Researcher: An arginine on one of the target's helices lies among tyrosine, alanine and acidic side chains of a 92-residue minibinder. The target is a ferritin-like domain-containing protein.

Target sequence: MMIKDAQELFMRLLSETNSAEKQMTRALPKMARAADDEKLVEAFQHHLEETQGQLERLEQAADSIPDIRIKRLKSHAMESLIQEGEELIDSTEKGPVRDAGLIAAAQKVEHFEIAAYGTLCELAEQLGHTKAKEILAETLKEEKSTDDKLSKLAKQNINRKAG

Starting binder: HLSDDEVKEAARRLFEQLPYYVAAYEAQELIGENGASDDAVNEFMDRFEAFLKEATGGEDIDQVDDDPELRAIMLEAANEFIDENLDEALNQ

Structure prediction before any mutation:
């Protein structure tokens, strides 16, 4: 597919981000079940609730723009990140080592989403999609907050004996 | 707890009535609420999704909802896997 301008790039990235959020809806419960530390379990469960709201915001953002609709485009990057997390679970037992791996996997996901929503917000601004930018900026803030929370959990987990 | 047959029927209805990604989330909760350990839920869902991807040609399972022929194949595979494997998951 040829991407010829910023509007086509925006629609493609919006659609791929929608795919990523759907994939996260299925993955976060599995991560929560695999995690050992109760605070990590709670972080995954809370982010699942946020992800459900983020899917709604993606539709709202698309609805705010004439001639934009979410297309059926898969996020291959998110699929790969989730697969790495599943392989980590399969290679470990429940405990601090698995938790460290889960936090690492989750932070990669959050950085992917921060980049995606940051780009969407910038493109929405440049294209004059003010309402869409406002909606998507709320999600960007949520992803940054989740990344900060995971960083704190990583520091706490490093202070536990692995294994 | 629902009986094993009641859980199977409930799971089947989730996939029949909802988009795949919603149904998959709801099914995980249903199975866990009705006796499966955390590891059993995760193992069941990993095998389930792999089975469905194979049956539908290895495509993105979330995109199956938009193709009636692929969705019919997915639903038939889902029913088969649930019927054959859910009992074991509920007892682990």
């Amino acid at each position: 597919m040829m991407i010829k301008d910023a509007q086509e790039l925006f629609m493609r990235l919006l659609s791929e981000t929608n795919s990523a959020e759907k994939q996260m809806t299925r993955a976060l419960p599995k991560m929560a079940r695999a995690a050992d530390d109760e605070k990590l379990v709670e972080a995954f469960q809370h982010h699942l609730e946020e992800t459900q709201g983020q899917l709604e915001r993606l539709e709202q953002a698309a609805d705010s723009i004439p001639d934009i609709r979410i297309k059926r485009l898969k996020s291959h990057a998110m699929e790969s990140l989730i697969q790495e997390g599943e392989e980590l679970i399969d290679s470990t037992e429940k405990g601090p080592v698995r938790d460290a791996g889960l936090i690492a996997a989750a932070q990669k996901v959050e950085h992917f989403e921060i980049a995606a929503y940051g780009t969407l917000c910038e493109l929405a601004e440049q294209l004059g999609h003010t309402k869409a930018k406002e909606i998507l900026a709320e999600t960007l803030k949520e992803e940054k907050s989740t990344d900060d929370k995971l960083s704190k959990l990583a520091k706490q987990n490093i202070n536990r004996k692995a294994g | 707890h629902l009986s094993d047959d009641e859980v199977k029927e409930a799971a089947r209805r989730l996939f029949e009535q909802l988009p795949y990604y919603v149904a998959a989330y709801e099914a995980q909760e249903l199975i866990g609420e009705n006796g499966a350990s955390d590891d059993a839920v995760n193992e069941f869902m990993d095998r389930f999704e792999a089975f469905l991807k194979e049956a539908t040609g290895g495509e993105d399972i979330d995109q199956v909802d938009d193709d009636p022929e692929l969705r019919a194949i997915m639903l038939e595979a889902a029913n088969e896997f649930i019927d054959e494997n859910l009992d074991e998951a509920l007892n682990q």

How do they meet?

Modeller: That arginine is the target's R26, in a basic stretch with K22, K30 and R33. The binder covers it with its second and third helices and a loop. All structures and outcomes here are computed, and none has been checked by experiment.

Researcher: Each step is compared with the reference, the best design so far. What does the binder replacement N42S do?

Modeller: It is predicted to bind more weakly. On the binder's third helix, N42 rests against the target's K30 and R33, hydrogen-bonding to the K30 backbone and to R33. Serine keeps only the bond to R33, probably because it is too short for the rest.

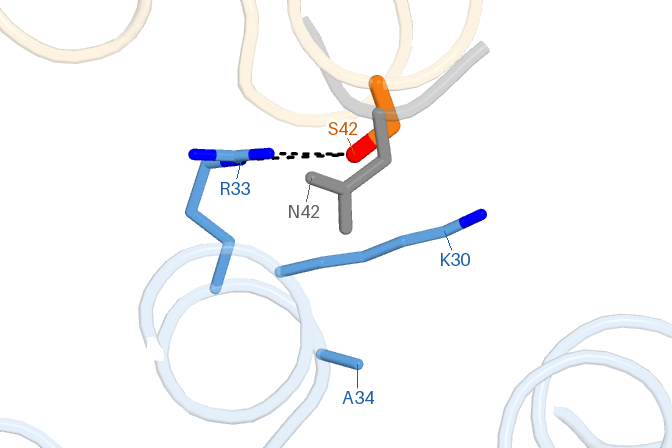
N42S near the target's K30, R33 and A34, with the old side chain gray, the new one orange and target residues blue. The close-ups each come from a single predicted structure, whose polar contacts are dashed; a bond that most other predictions lack is treated as absent in the text.

Researcher: What about E43S/F48M/E49Q, on the same helix?

Modeller: That ranks worse. The binder's E49 trades a salt bridge to the target's R26 for a hydrogen bond, while positions 43 and 48 have no lasting target contact before or after. No single replacement can be blamed.

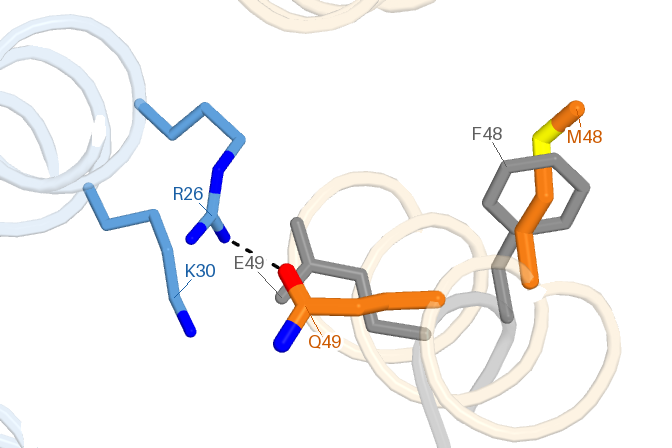
E49Q and F48M with the target's R26 and K30.

Researcher: And D87A, in the fourth helix?

Modeller: Predicted affinity is higher, and this becomes the reference. Neither aspartate nor alanine touches the target consistently, so the contacts leave the gain unexplained.

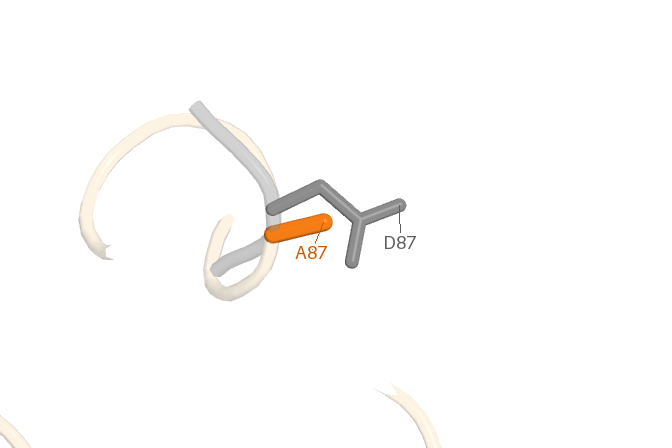
D87A, with no target residue close enough to draw.

Researcher: How does Q17E fare, in the first helix?

Modeller: It is predicted to impair binding. Neither side chain has a steady target contact, so the cause is unclear. Extra negative charge is evidently not always favored, even against a basic site.

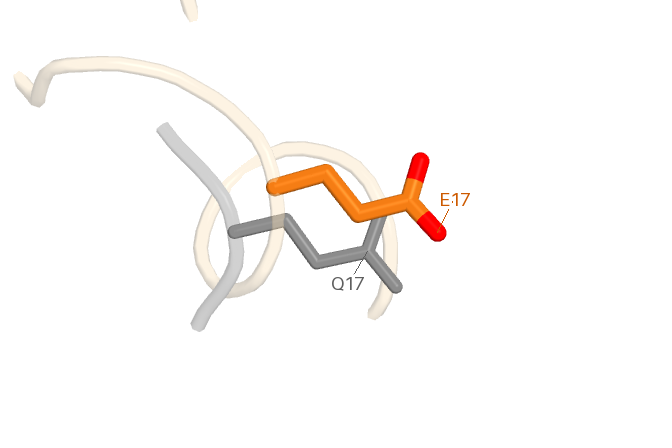
Q17E, with no target residue within drawing range.

Researcher: What happens with A24L/E49R/D62S?

Modeller: It ranks far worse, with no reliable pose. In the reference, the binder's A24 sits against the target's R26, and its E49 and D62 both form salt bridges to that arginine. Crowding, charge repulsion and lost ion pairs could each contribute.

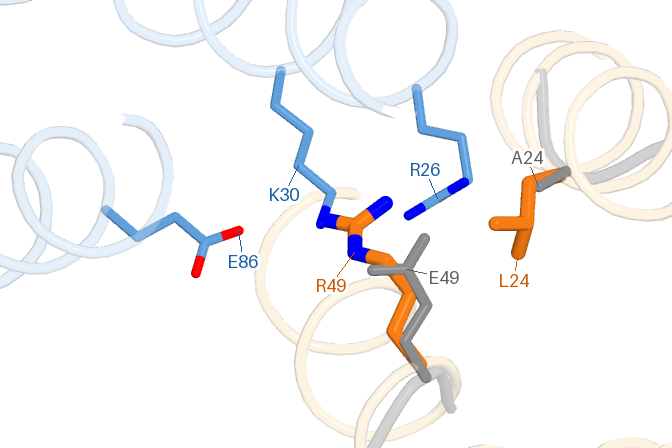
E49R and A24L laid onto the earlier design's pose, with the target's R26, K30 and E86.

Researcher: And Y25A/N42D?

Modeller: The pair is predicted to bind more tightly and is carried forward. On the binder's second helix, Y25 lies against the target's P29 and L48, whereas alanine touches P29 and T25. The binder's D42 gives up asparagine's hydrogen bonds but forms a salt bridge with the target's R33 and still rests on K30. That charge pairing plausibly helps, though this step cannot divide the credit.

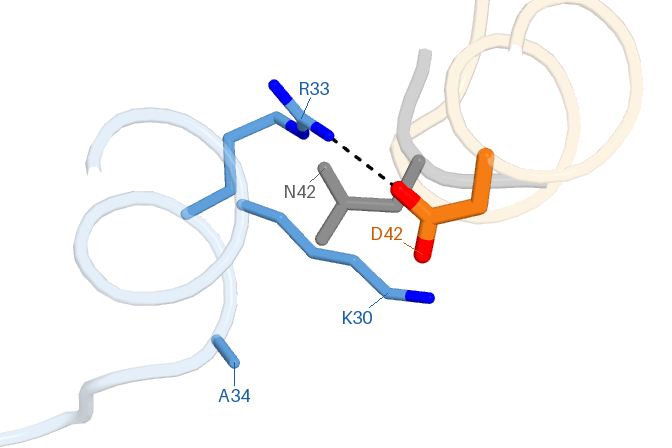
N42D beside the target's K30, R33 and A34.

Researcher: What does D66N/D67P do in the loop?

Modeller: Predicted binding is about the same, so the reference stays. The binder's D66 leans on the target's R72, and N66 makes a backbone hydrogen bond to it instead. Position 67 only grazes that arginine either way.

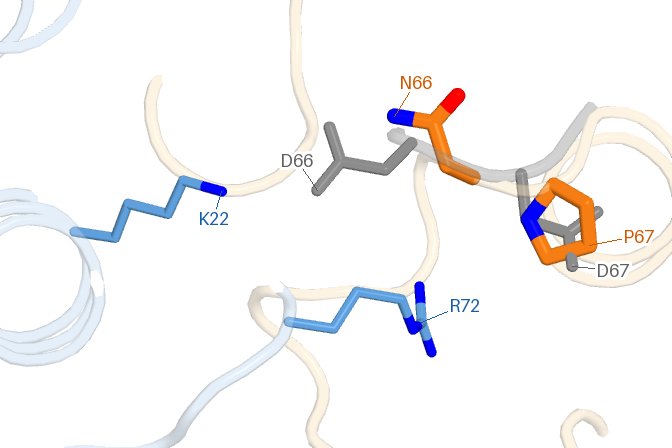
D66N and D67P with the target's K22 and R72.

Researcher: And D4A/I31L/E43S?

Modeller: It ranks about level with the reference and is not kept. None of these binder positions holds a target contact, before or after. Elsewhere the binder's loop gains contacts while its Y20 and Y21 leave the target's R26, with no clear net effect.

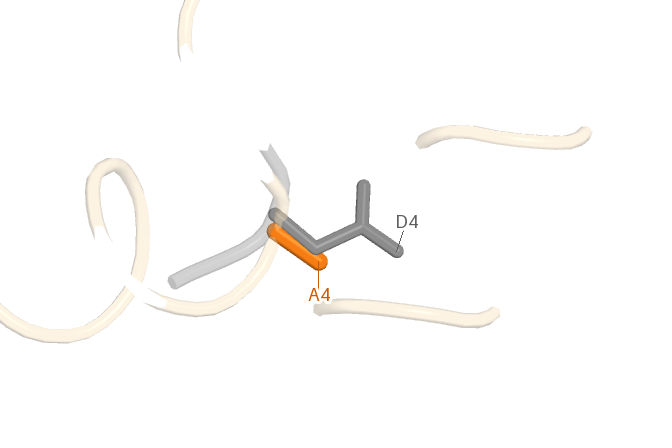
D4A, with no target residue near enough to show.

Researcher: What about D42W?

Modeller: Tryptophan is predicted to bind worse. It spreads over the target's K30, R33, A34 and I89, but cannot form aspartate's salt bridge, and the binder's Q28 loses its hold on R33. The broader surface apparently does not repay those polar interactions.

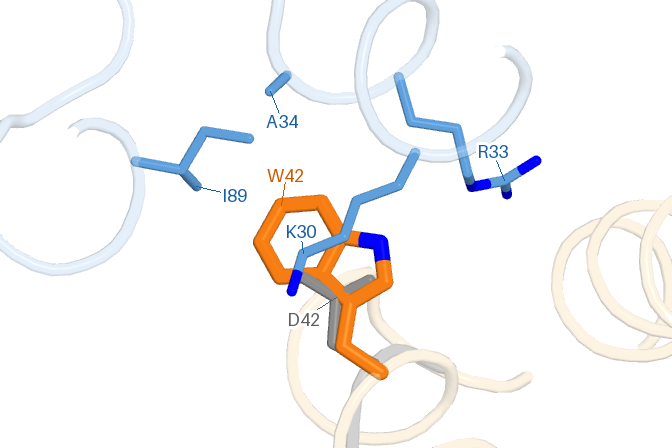
D42W with the target's K30, R33, A34 and I89.

Researcher: And D42N?

Modeller: Predicted affinity is lower. Asparagine still lies against the target's K30, but offers R33 a hydrogen bond in place of a salt bridge. The two side chains are nearly the same shape, which suggests that the charge itself matters here.

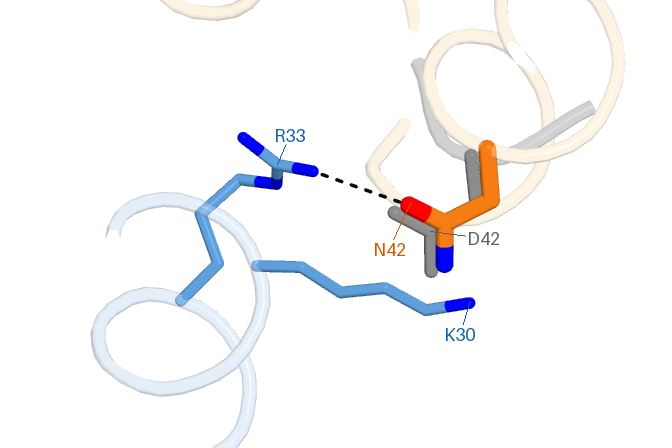
D42N beside the target's K30 and R33.

Researcher: How does E26K/E49Q/L70E do?

Modeller: It is predicted to improve binding and becomes the reference. At the binder's position 70, in the fourth helix, leucine hardly reaches the target's R72, whereas glutamate forms a salt bridge with it. The binder's Q49 replaces its salt bridge to the target's R26 with a hydrogen bond and close packing, and the binder's position 26 stays out of contact. The new ion pair is an appealing explanation, but it is not isolated. E49Q also appears in an earlier combination that ranks worse, so its own effect is unsettled.

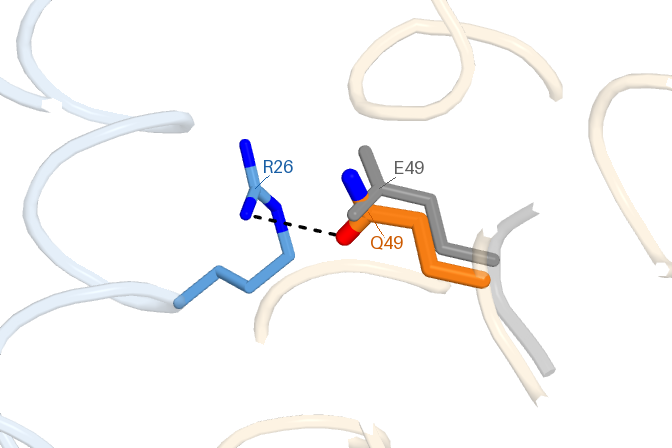
E49Q beside the target's R26.

Researcher: What does D62N do, in the loop?

Modeller: It is predicted to bind more weakly. The binder's D62 nestles against the target's Q23 and R26, with a salt bridge to the arginine. Asparagine only brushes K22, Q23 and R26, so the charge probably holds this part of the loop in place.

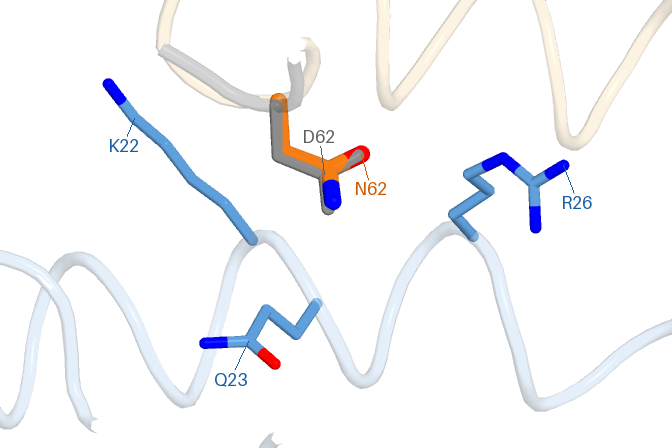
D62N with the target's K22, Q23 and R26.

Researcher: And Y21L/D38G/D42W?

Modeller: This ranks far worse, and its placement on the target is uncertain. In the reference, the binder's Y21 covers the target's K22, T25 and L55, while its D38 and D42 pair with the target's K94 and R33. The step removes the aromatic ring and both charges. D42W is unfavorable alone, but the shares of the other replacements are unknown.

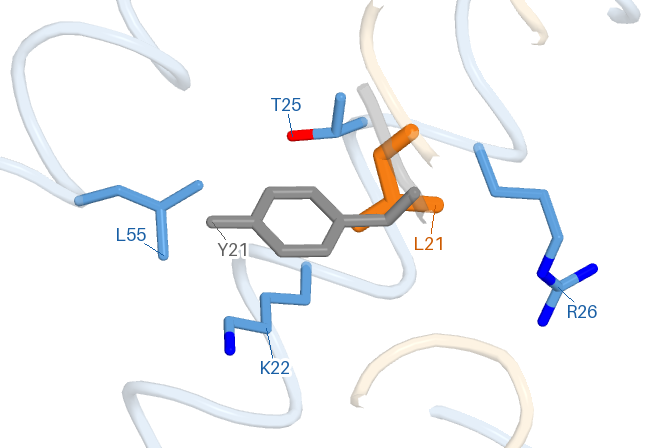
Y21L with the target's K22, T25, R26 and L55.

Researcher: What about D62Q?

Modeller: Predicted affinity is much lower. Glutamine turns toward the target's K22 and T25, hydrogen-bonding to the K22 backbone and to T25, and the salt bridge from this position to R26 disappears. The binder's Y21 also slips off the target's T25. The new bonds seem a poor substitute for the ion pair.

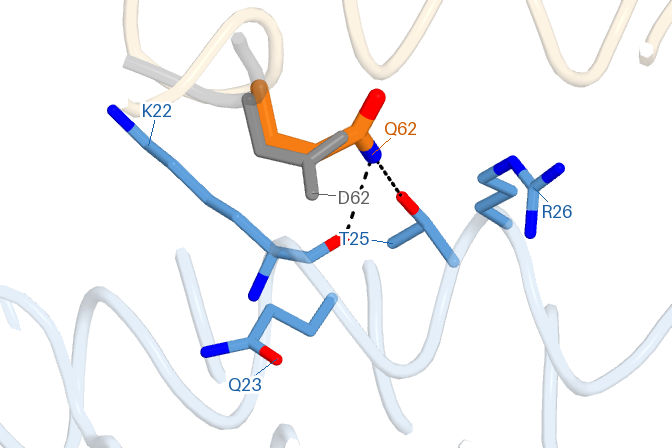
D62Q with the target's K22, Q23, T25 and R26.

Researcher: How does Y21R/Q28L/Q49N fare?

Modeller: It ranks far worse, and no dependable pose emerges. In the reference, the binder's Q28 hydrogen-bonds to the target's R33 and the R26 backbone, which a leucine side chain cannot do. Arginine at binder position 21 would bring positive charge near the target's K22, and asparagine at 49 has less reach toward R26. Any of these could be responsible.

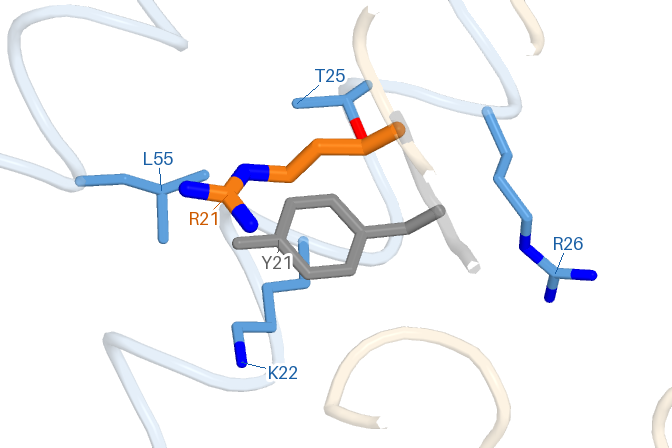
Y21R with the target's K22, T25, R26 and L55.

Researcher: And Y20W, on the second helix?

Modeller: It is predicted to bind much worse. The binder's Y20 only skims the target's R26, and tryptophan makes no steady contact, so direct contacts explain little. However, the binder's D62 stops packing against the target's Q23 and R26, and its Q63 loses a hydrogen bond to the target's L73 backbone. The larger ring may disturb the loop.

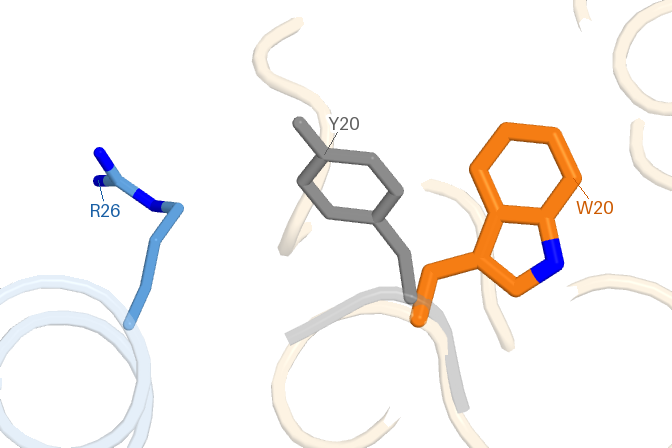
Y20W near the target's R26.

Researcher: What happens with D62T?

Modeller: Threonine is predicted to bind far more weakly. It keeps aspartate's contact with the target's Q23 but loses R26 altogether, and the binder's A25 comes away from the target's P29. As with asparagine and glutamine, the missing negative charge is the likely common cause.

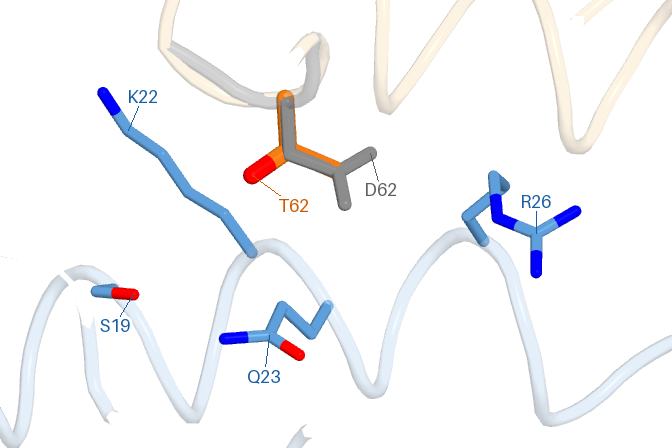
D62T with the target's S19, K22, Q23 and R26.

Researcher: Which design is best overall?

Modeller: The one carrying Y25A/E26K/N42D/E49Q/L70E/D87A. It ranks far better than the start, and its interface is predicted with confidence.

Final binder: HLSDDEVKEAARRLFEQLPYYVAAAKAQELIGENGASDDAVDEFMDRFQAFLKEATGGEDIDQVDDDPEERAIMLEAANEFIDENLAEALNQ

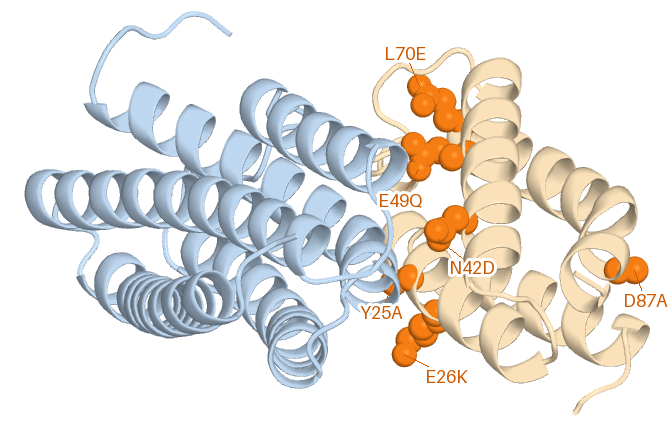
The final complex, with the target pale blue, the binder pale orange and side chains that differ from the start as orange spheres.

Researcher: So what does this target want from a binder?

Modeller: The predictions favor acidic side chains placed against particular basic residues. The clearest cases are aspartate at binder position 62, facing the target's R26, and at 42, facing its R33. The binder's D38, D66 and E70 pair with the target's K94, K22 and R72, though none is tested alone.

Between these charges, the favored design lays its Y21 over the target's K22, T25 and L55, and fits small alanines at 24 and 25 against the target's R26 and P29. Its glutamines at 28, 49 and 63 supply hydrogen bonds to the target's R33, R26 and R72 region, respectively. The evidence for these choices comes from contacts and combined replacements, so it is less firm.

The predictions argue against neutral side chains at binder positions 42 and 62, tryptophan at 20, glutamate at 17, and combinations that strip several interface contacts while adding arginine beside the target's basic stretch.